# Antibody Fv variants against a YdhG-like domain-containing protein

Our target is a YdhG-like domain-containing protein, with this sequence: MKKPTSNTGKAQPKDAKGKATSSQLIDAKIKTLGDWRGEMLSRIRGLIKEADPDVVEEVKWRKPSNPVGVPVWEHDGIICTGETYKAVVKLTFASGASLQDPAHLFNSSLEGSTRRAIDIPQGGKIDERAFKALIRAAVALNTSAAAARSVRPRKKPKSA

We start from this antibody Fv, numbered sequentially along each chain: VH: EVQLVQSGAEVKKPGSSVKVSCKASGYRFSVYYLSWVRQAPGQGLEWMGVILPNMGYTNYAQKFQGRVTITADESTSTAYMELSSLRSEDTAVYYCARSGDDDYFVFAYWGQGTLVTVSS VL: NFMLTQPHSVSESPGKTVTISCTRSSGDIGDDSVQWYQQRPGSAPTTVIYENSKRPSGVPDRFSGSIDSSSNSASLTISGLKTEDEADYYCQSLDDEPNVAVFGGGTKLTVL

In silico complex, binder last:
Amino acid sequence: MKKPTSNTGKAQPKDAKGKATSSQLIDAKIKTLGDWRGEMLSRIRGLIKEADPDVVEEVKWRKPSNPVGVPVWEHDGIICTGETYKAVVKLTFASGASLQDPAHLFNSSLEGSTRRAIDIPQGGKIDERAFKALIRAAVALNTSAAAARSVRPRKKPKSA
Amino acid sequence: EVQLVQSGAEVKKPGSSVKVSCKASGYRFSVYYLSWVRQAPGQGLEWMGVILPNMGYTNYAQKFQGRVTITADESTSTAYMELSSLRSEDTAVYYCARSGDDDYFVFAYWGQGTLVTVSS
Amino acid sequence: NFMLTQPHSVSESPGKTVTISCTRSSGDIGDDSVQWYQQRPGSAPTTVIYENSKRPSGVPDRFSGSIDSSSNSASLTISGLKTEDEADYYCQSLDDEPNVAVFGGGTKLTVL
Repeated sequence: MKKPTSNTGKAQPKDAKGKATSSQLIDAKIKTLGDWRGEMLSRIRGLIKEADPDVVEEVKWRKPSNPVGVPVWEHDGIICTGETYKAVVKLTFASGASLQDPAHLFNSSLEGSTRRAIDIPQGGKIDERAFKALIRAAVALNTSAAAARSVRPRKKPKSA
Repeated sequence: EVQLVQSGAEVKKPGSSVKVSCKASGYRFSVYYLSWVRQAPGQGLEWMGVILPNMGYTNYAQKFQGRVTITADESTSTAYMELSSLRSEDTAVYYCARSGDDDYFVFAYWGQGTLVTVSS
Repeated sequence: NFMLTQPHSVSESPGKTVTISCTRSSGDIGDDSVQWYQQRPGSAPTTVIYENSKRPSGVPDRFSGSIDSSSNSASLTISGLKTEDEADYYCQSLDDEPNVAVFGGGTKLTVL
């Protein structure tokens, strides 16, 4: 068992011995892939953390067909997800259609009403500065929406 | 709508090079895969390679590795395929083909083709 | 590394149905999507089937595609044959190592 844990940052949950955090699950996914997709996902993860040191890592949508789930990066809502397919690493931005993308990083889901994606093939090069700017724009969009929500009252559904 | 217009036919000598252009219109050039496929007279289709401009990504069939270079000029929305050290068996029609939205091995749109004849 | 094998030629009468096979030499046919292209003489190819069985807009529903895991093959079926269906037909799939497109050798369809 023996990962001593110490957590002084508010974005990272403390780990109890023998219990995997979402960050540890993403570590395991990268290691299990063992190929270029794991390397790419690891690099993307680093860029996200550089752009947003307060980002929260999650693993969502675990199911029998995908028991390891999908890496998700959050700050006041979902920033993006990181899925690994046979030919690409796909980064999906849930509100991508609302983001300015002057470097034209989005190359997938281009007809979607809300989502946009970046498909990165083996050997593909992402503009790292532009990617970090896109991450910051997504965080700003989420934070702005969260601030608007805290000012406007939200009706709670009533039980029937 | 989506159009791929290729440069005209060329006659080349063995040992020389050819550079075929493919001008794209009707879509955002930099964010779609564009492949080159050739067809020798009376023969089948043969994939040569692919470019994804926004990722600086190219990949080539092993047969052409070292002889083919695929490039793109985003300012003119034009892709290029250059094949060097030409031989008579390189005589073929050369096509550019654009991918669909989500699968770069689905060739949804094709150029009209460019005949390259290599003769001594 | 795999090959896709098609019959060299098939023929059939107008109004009838023809099936063109595409057999994968190794790995599973179901692992990678299969496309079918039609090429009329003197023309560029056009897509008639993608993702095993889907038709692009404008392709008539008498064109259909399927895969069969037991024979490790894909099939293009054309019903109600018309003389304008006379063309070469190519199947194509992905070889994921090293991520290249693989075409079948092509099948010449003659409509007699």

Every structure and binding outcome here is a computational prediction, and none comes from an assay.

## Heavy-chain S30Q

We begin with heavy-chain S30Q, in CDR-H1, and predicted binding is weaker than for the starting design, our first parent. Heavy-chain Ser30 only grazes the target's His104. With glutamine there, the complex cannot be modelled reliably, so we have no new contacts to inspect. The longer side chain may be hard to fit beside the histidine, but that is an inference. We keep the serine.

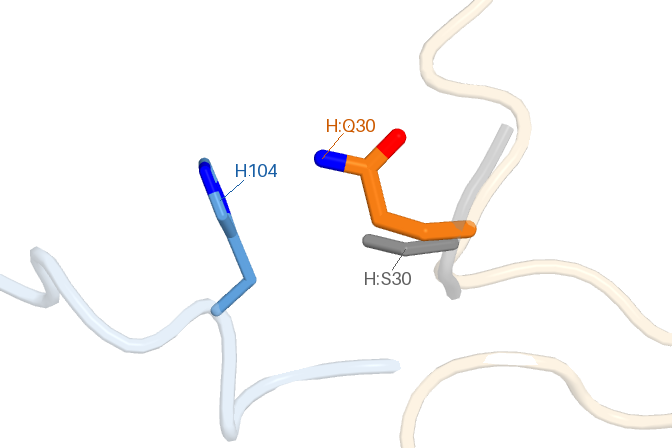
Heavy-chain S30Q is shown beside target His104, with the old side chain in gray, the new one in orange and the target in blue. Throughout, dashed lines are the polar contacts of just the one model drawn; the description keeps to bonds found in a majority of the models.

## Heavy-chain Y57K

Heavy-chain Y57K, in CDR-H2, also weakens predicted binding. In the parent, the tyrosine lies against Pro121 and Gln122 in a target loop, while the mutant has no dependable placement on the target. Aromatic rings pair well with proline, and a flexible, charged lysine probably cannot supply the same broad surface. The tyrosine stays.

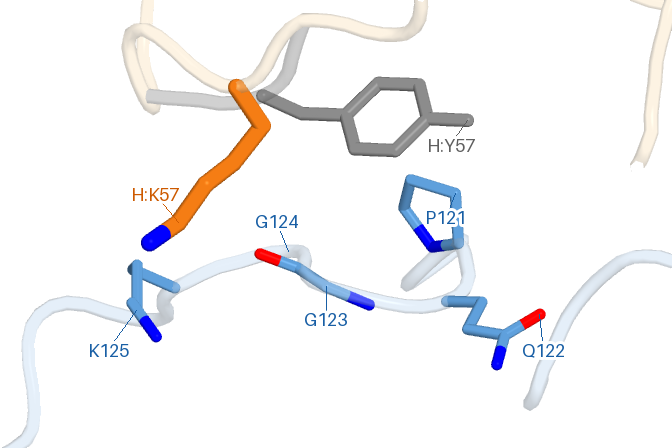
Heavy-chain Y57K is laid onto the parent's pose, near the target stretch from Pro121 to Lys125.

## Heavy-chain L52D

With heavy-chain L52D, in the same loop, predicted binding is again weaker. The parent's leucine rests on target Pro121, and how the mutant would sit is uncertain. Aspartate likely costs us in two ways: it removes a nonpolar contact, and it puts a charge where shedding water would be expensive. Our parent is still the starting design.

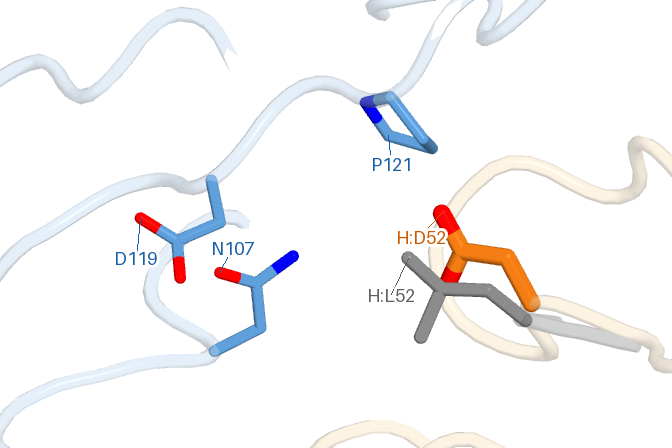
Heavy-chain L52D appears with target Asn107, Asp119 and Pro121.

## Light-chain D96S

Now we move to CDR-L3, where light-chain D96S gives stronger predicted binding. The aspartate lies against target Lys86 and forms a salt bridge with it. Serine keeps the contact and gives up the bridge.

You might expect that loss to hurt, and the contacts alone don't explain the gain. One possibility is that this charge pair returns less than it costs to pull the aspartate out of water, so a small, neutral side chain suits the spot better. We carry D96S forward.

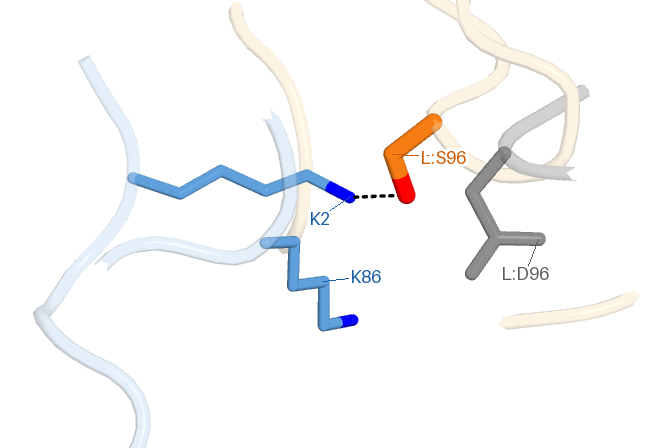
Light-chain D96S is drawn with target Lys2 and Lys86.

## Heavy-chain D103G

Next comes heavy-chain D103G, in CDR-H3, and predicted binding is stronger than for the new parent. The aspartate donates its side chain to a hydrogen-bonded contact with the backbone of target Met1. Glycine loses that bond and just brushes target Ser108 and Asp119.

A bond to the very end of a chain may be worth little, since chain ends are often mobile. Removing a negative charge near target Asp119 could also help, as could glycine's freedom to bend the loop. This mutant, which also carries light-chain D96S, becomes the parent.

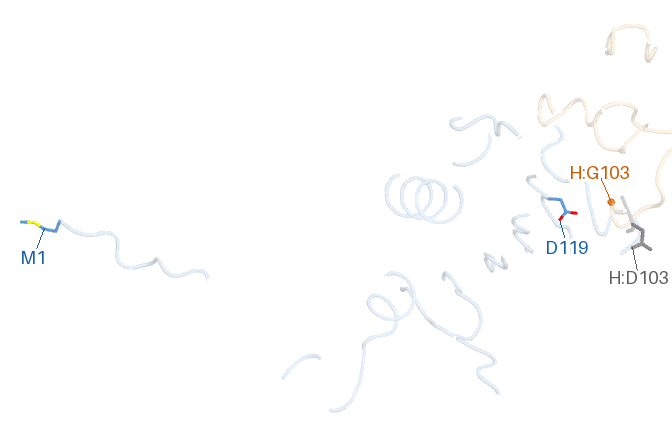
Heavy-chain D103G is shown with target Met1 and Asp119.

## Heavy-chain M55L, Y57I and D102N

This mutant combines heavy-chain M55L, Y57I and D102N, and its predicted binding is far weaker. In the parent, heavy-chain Met55 nestles against target Ile120, Pro121 and Ile126, and its backbone hydrogen-bonds to that of target Lys125. Heavy-chain Tyr57 covers target Pro121 and Gln122. Over in CDR-H3, heavy-chain Asp102 bonds through its backbone to target Ser108, and also to the backbone of target Ser109.

The mutant yields no trustworthy structure of the complex. Branched side chains may fit poorly where the methionine and the ring were, but we cannot divide the blame among the changes. None is kept.

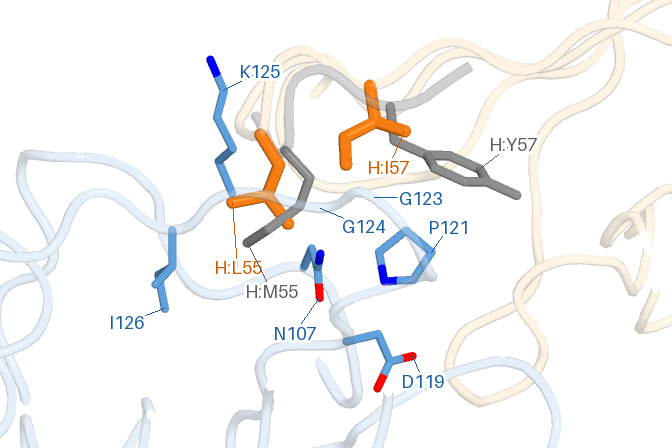
Heavy-chain M55L and Y57I appear among target residues including Pro121, Lys125 and Ile126.

## Heavy-chain M55F and G56V, light-chain S96D

Put heavy-chain M55F and G56V together with light-chain S96D, and predicted binding is much weaker. The parent has heavy-chain Met55 on the target's Ile120, Pro121 and Ile126, heavy-chain Gly56 skimming target Gly123, and light-chain Ser96 against target Lys86. The mutant's arrangement is too uncertain to read.

A rigid phenylalanine followed by a branched valine could crowd CDR-H2 or distort its turn. Light-chain S96D, meanwhile, reverses a change that has already helped. Any of these may contribute, and the parent stands.

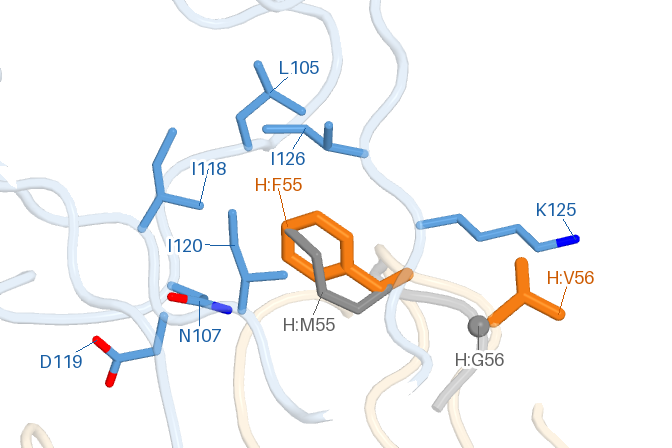
Heavy-chain M55F and G56V are drawn with target residues including Leu105, Ile118, Ile120 and Ile126.

## Heavy-chain Y33W

Back in CDR-H1, heavy-chain Y33W strengthens predicted binding. The tyrosine hardly reaches target Val88 and Pro121, whereas tryptophan settles against both. Here the contacts offer a simple reading: the larger ring probably fills a gap and buries more nonpolar surface. Y33W joins heavy-chain D103G and light-chain D96S in the parent.

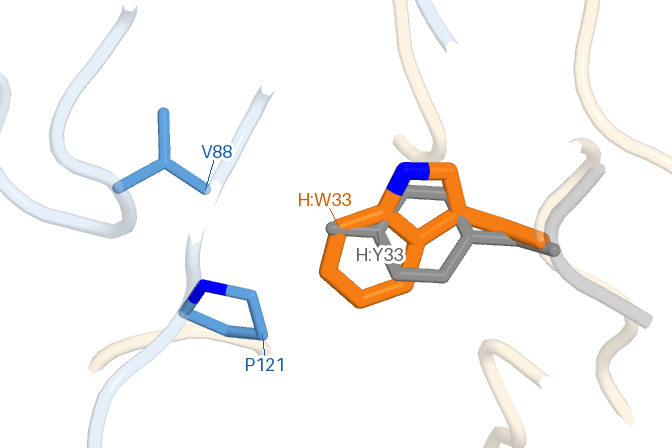
Heavy-chain Y33W is shown beside target Val88 and Pro121.

## Heavy-chain R28A, V31Y and Y104F

For heavy-chain R28A, V31Y and Y104F together, the prediction is far weaker binding. In the parent, heavy-chain Arg28 lies along target His104 and hydrogen-bonds to it. Heavy-chain Val31 tucks against target His104, Phe106 and Asn107, and heavy-chain Tyr104 meets target Ala87.

We cannot place the mutant with any assurance. Chemically, alanine gives up the arginine's reach and hydrogen bonding, tyrosine adds bulk where a valine fits, and phenylalanine drops a hydroxyl. This mutant doesn't tell us which matters most, and we leave all of them behind.

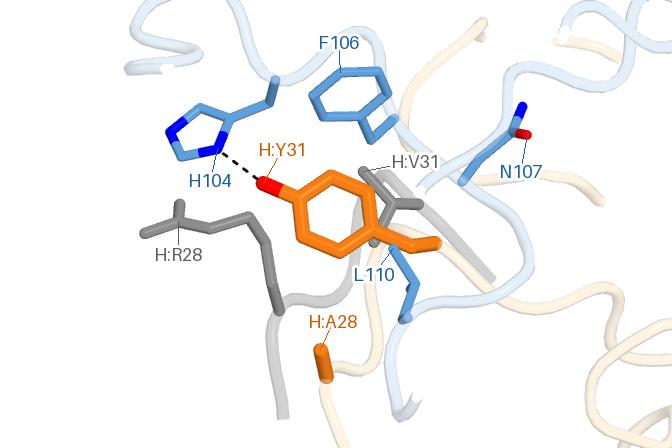
Heavy-chain V31Y and R28A appear with target His104, Phe106, Asn107 and Leu110.

## Heavy-chain Y32V and Y57V, light-chain N99L

Heavy-chain Y32V and Y57V, combined with light-chain N99L, weaken predicted binding sharply. The parent's heavy-chain Tyr32 leans on target Leu110, its heavy-chain Tyr57 on target Pro121 and Gln122, and its light-chain Asn99 on target Ala87. No reliable binding mode emerges for the mutant. Valines may be too short to cover what the rings cover, though we cannot separate their effects from the light-chain change. We stay with the parent.

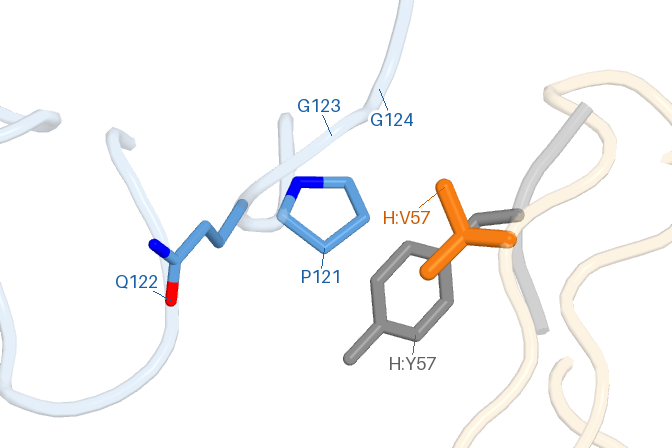
Heavy-chain Y57V is drawn with target Pro121, Gln122, Gly123 and Gly124.

## Heavy-chain Y57S

Now take heavy-chain Y57S by itself: predicted binding is far weaker. Serine removes the ring that lies over target Pro121 and Gln122, and the modelled complex becomes unreliable.

We have now seen lysine and serine lose on their own here, and isoleucine and valine lose in combinations. None is aromatic, so a need for a broad ring on this target loop would fit them all. The tyrosine is retained.

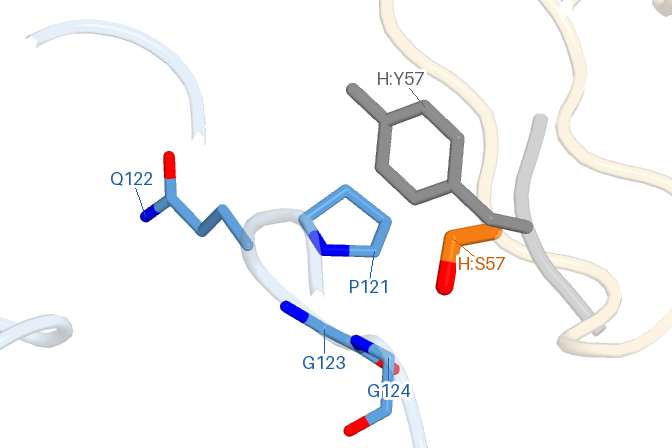
Heavy-chain Y57S is shown against the target stretch from Pro121 to Gly124.

## Light-chain N52D

Light-chain N52D, in CDR-L2, leaves predicted binding about the same. Neither the asparagine nor the aspartate makes lasting contact with the target, so the added charge presumably has little to act on. The parent is unchanged.

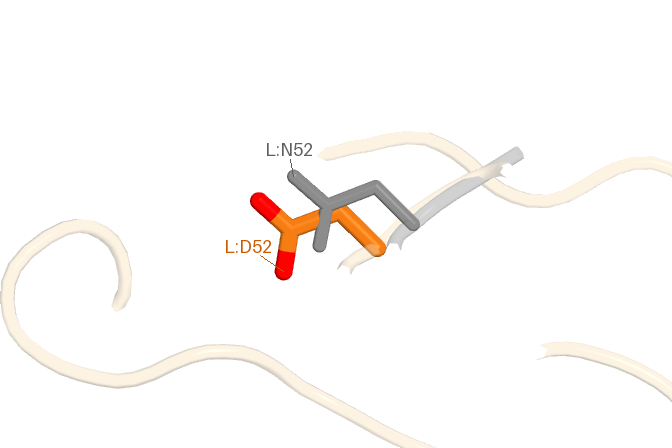
Light-chain N52D is shown with no target residue near enough to draw.

## Heavy-chain V31F

With heavy-chain V31F, predicted binding becomes much weaker. The valine sits among target His104, Phe106 and Asn107, and with phenylalanine we lose a credible model of the complex. Both side chains are nonpolar, which points to size or shape: this site probably has no room for a ring. That would also fit the earlier combination containing heavy-chain V31Y. We keep the valine.

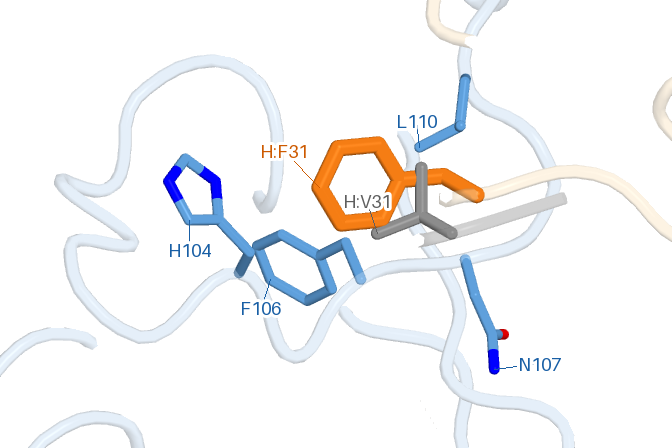
Heavy-chain V31F appears beside target His104, Phe106, Asn107 and Leu110.

## Light-chain D95S

Returning to CDR-L3, we have light-chain D95S, and predicted binding is essentially unchanged. The aspartate makes only glancing contact with target Lys86, while the serine hydrogen-bonds to that lysine through its own backbone. So a new bond in a model need not bring a gain, perhaps because it merely replaces a bond to water. The change is not carried forward.

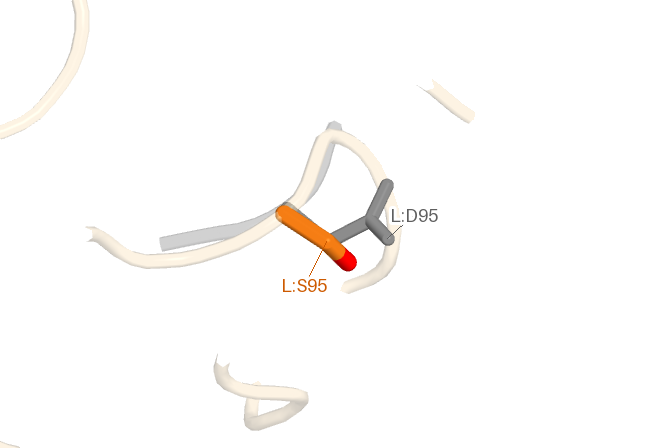
Light-chain D95S is drawn alone, as no target residue lies close enough to include.

## Heavy-chain G100L, light-chain N52D and N99F

Heavy-chain G100L comes with light-chain N52D and N99F, and together they give stronger predicted binding. Heavy-chain position 100 and light-chain position 52 have no persistent target contact before or after. Light-chain Phe99 lies against target Ala87, as the asparagine does in the parent.

Notice what happens to unchanged residues in CDR-H3. Heavy-chain Asp101 trades a backbone-to-backbone bond with target Ser109 for side-chain hydrogen bonds to the backbone of target Ser109 and Leu110. It also stops pressing against target Glu111, a like charge. Heavy-chain Tyr104 shifts from target Ala87 to Val88.

The leucine may reshape CDR-H3, and the phenylalanine may suit its nonpolar neighbor better. Light-chain N52D makes little difference alone, but neither of the other changes is isolated, so the credit goes to the set. We keep all three.

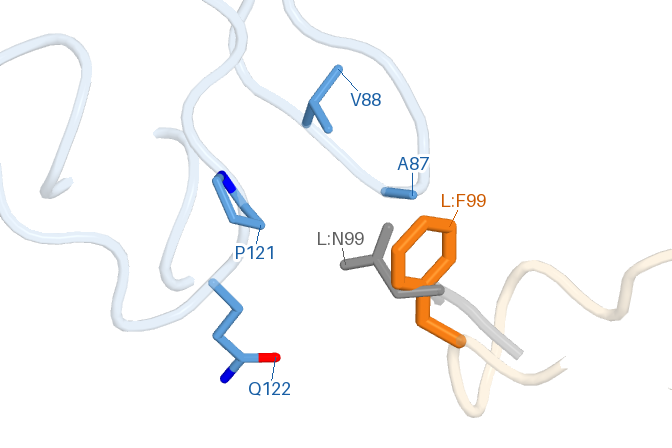
Light-chain N99F is shown with target Ala87, Val88, Pro121 and Gln122.

## The resulting design

That last mutant is the best of the series, with a confidently modelled interface and far stronger predicted binding than the start. It carries heavy-chain Y33W, G100L and D103G, and light-chain N52D, D96S and N99F.

Here is its sequence: VH: EVQLVQSGAEVKKPGSSVKVSCKASGYRFSVYWLSWVRQAPGQGLEWMGVILPNMGYTNYAQKFQGRVTITADESTSTAYMELSSLRSEDTAVYYCARSLDDGYFVFAYWGQGTLVTVSS VL: NFMLTQPHSVSESPGKTVTISCTRSSGDIGDDSVQWYQQRPGSAPTTVIYEDSKRPSGVPDRFSGSIDSSSNSASLTISGLKTEDEADYYCQSLDSEPFVAVFGGGTKLTVL

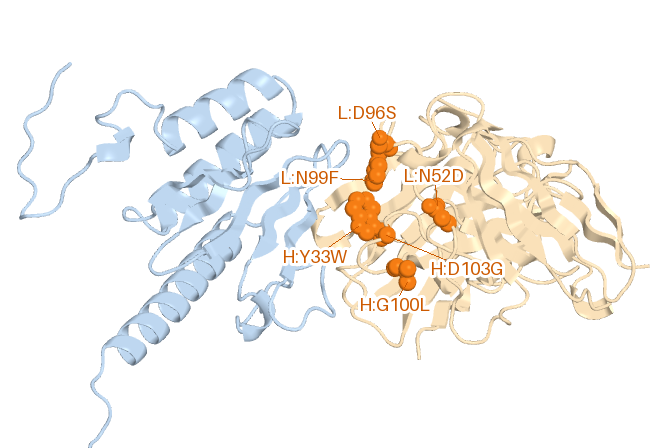
The whole final complex is shown with the target in pale blue, the binder in pale orange and the side chains that differ from the start as orange spheres.

## What this target wants from a binder

The predictions favor a binder whose heavy chain surrounds target Pro121 with nonpolar surface. That means tryptophan at heavy-chain position 33, leucine at 52, methionine at 55 and tyrosine at 57. Single changes support the tryptophan, leucine and tyrosine, while the case for methionine rests on its contacts and on combined mutants.

Along the target loop from His104 to Leu110, they favor a compact side chain at heavy-chain position 31. Around it, the final model has heavy-chain Tyr32 on target Leu110, with heavy-chain Arg28, Asn54 and Asp101 supplying hydrogen bonds, though none of these is changed on its own. Elsewhere, the predictions prefer small, neutral residues to aspartate at heavy-chain 103 and light-chain 96, and they favor heavy-chain Leu100 and light-chain Phe99 as part of a set.

They argue against a bulky ring at heavy-chain 31, a negative charge at heavy-chain 52, and losing the ring at heavy-chain 57. Added bulk is favored where a side chain falls just short of the target's nonpolar surface, while a salt bridge or hydrogen bond to target Lys86 does not by itself make predicted binding stronger.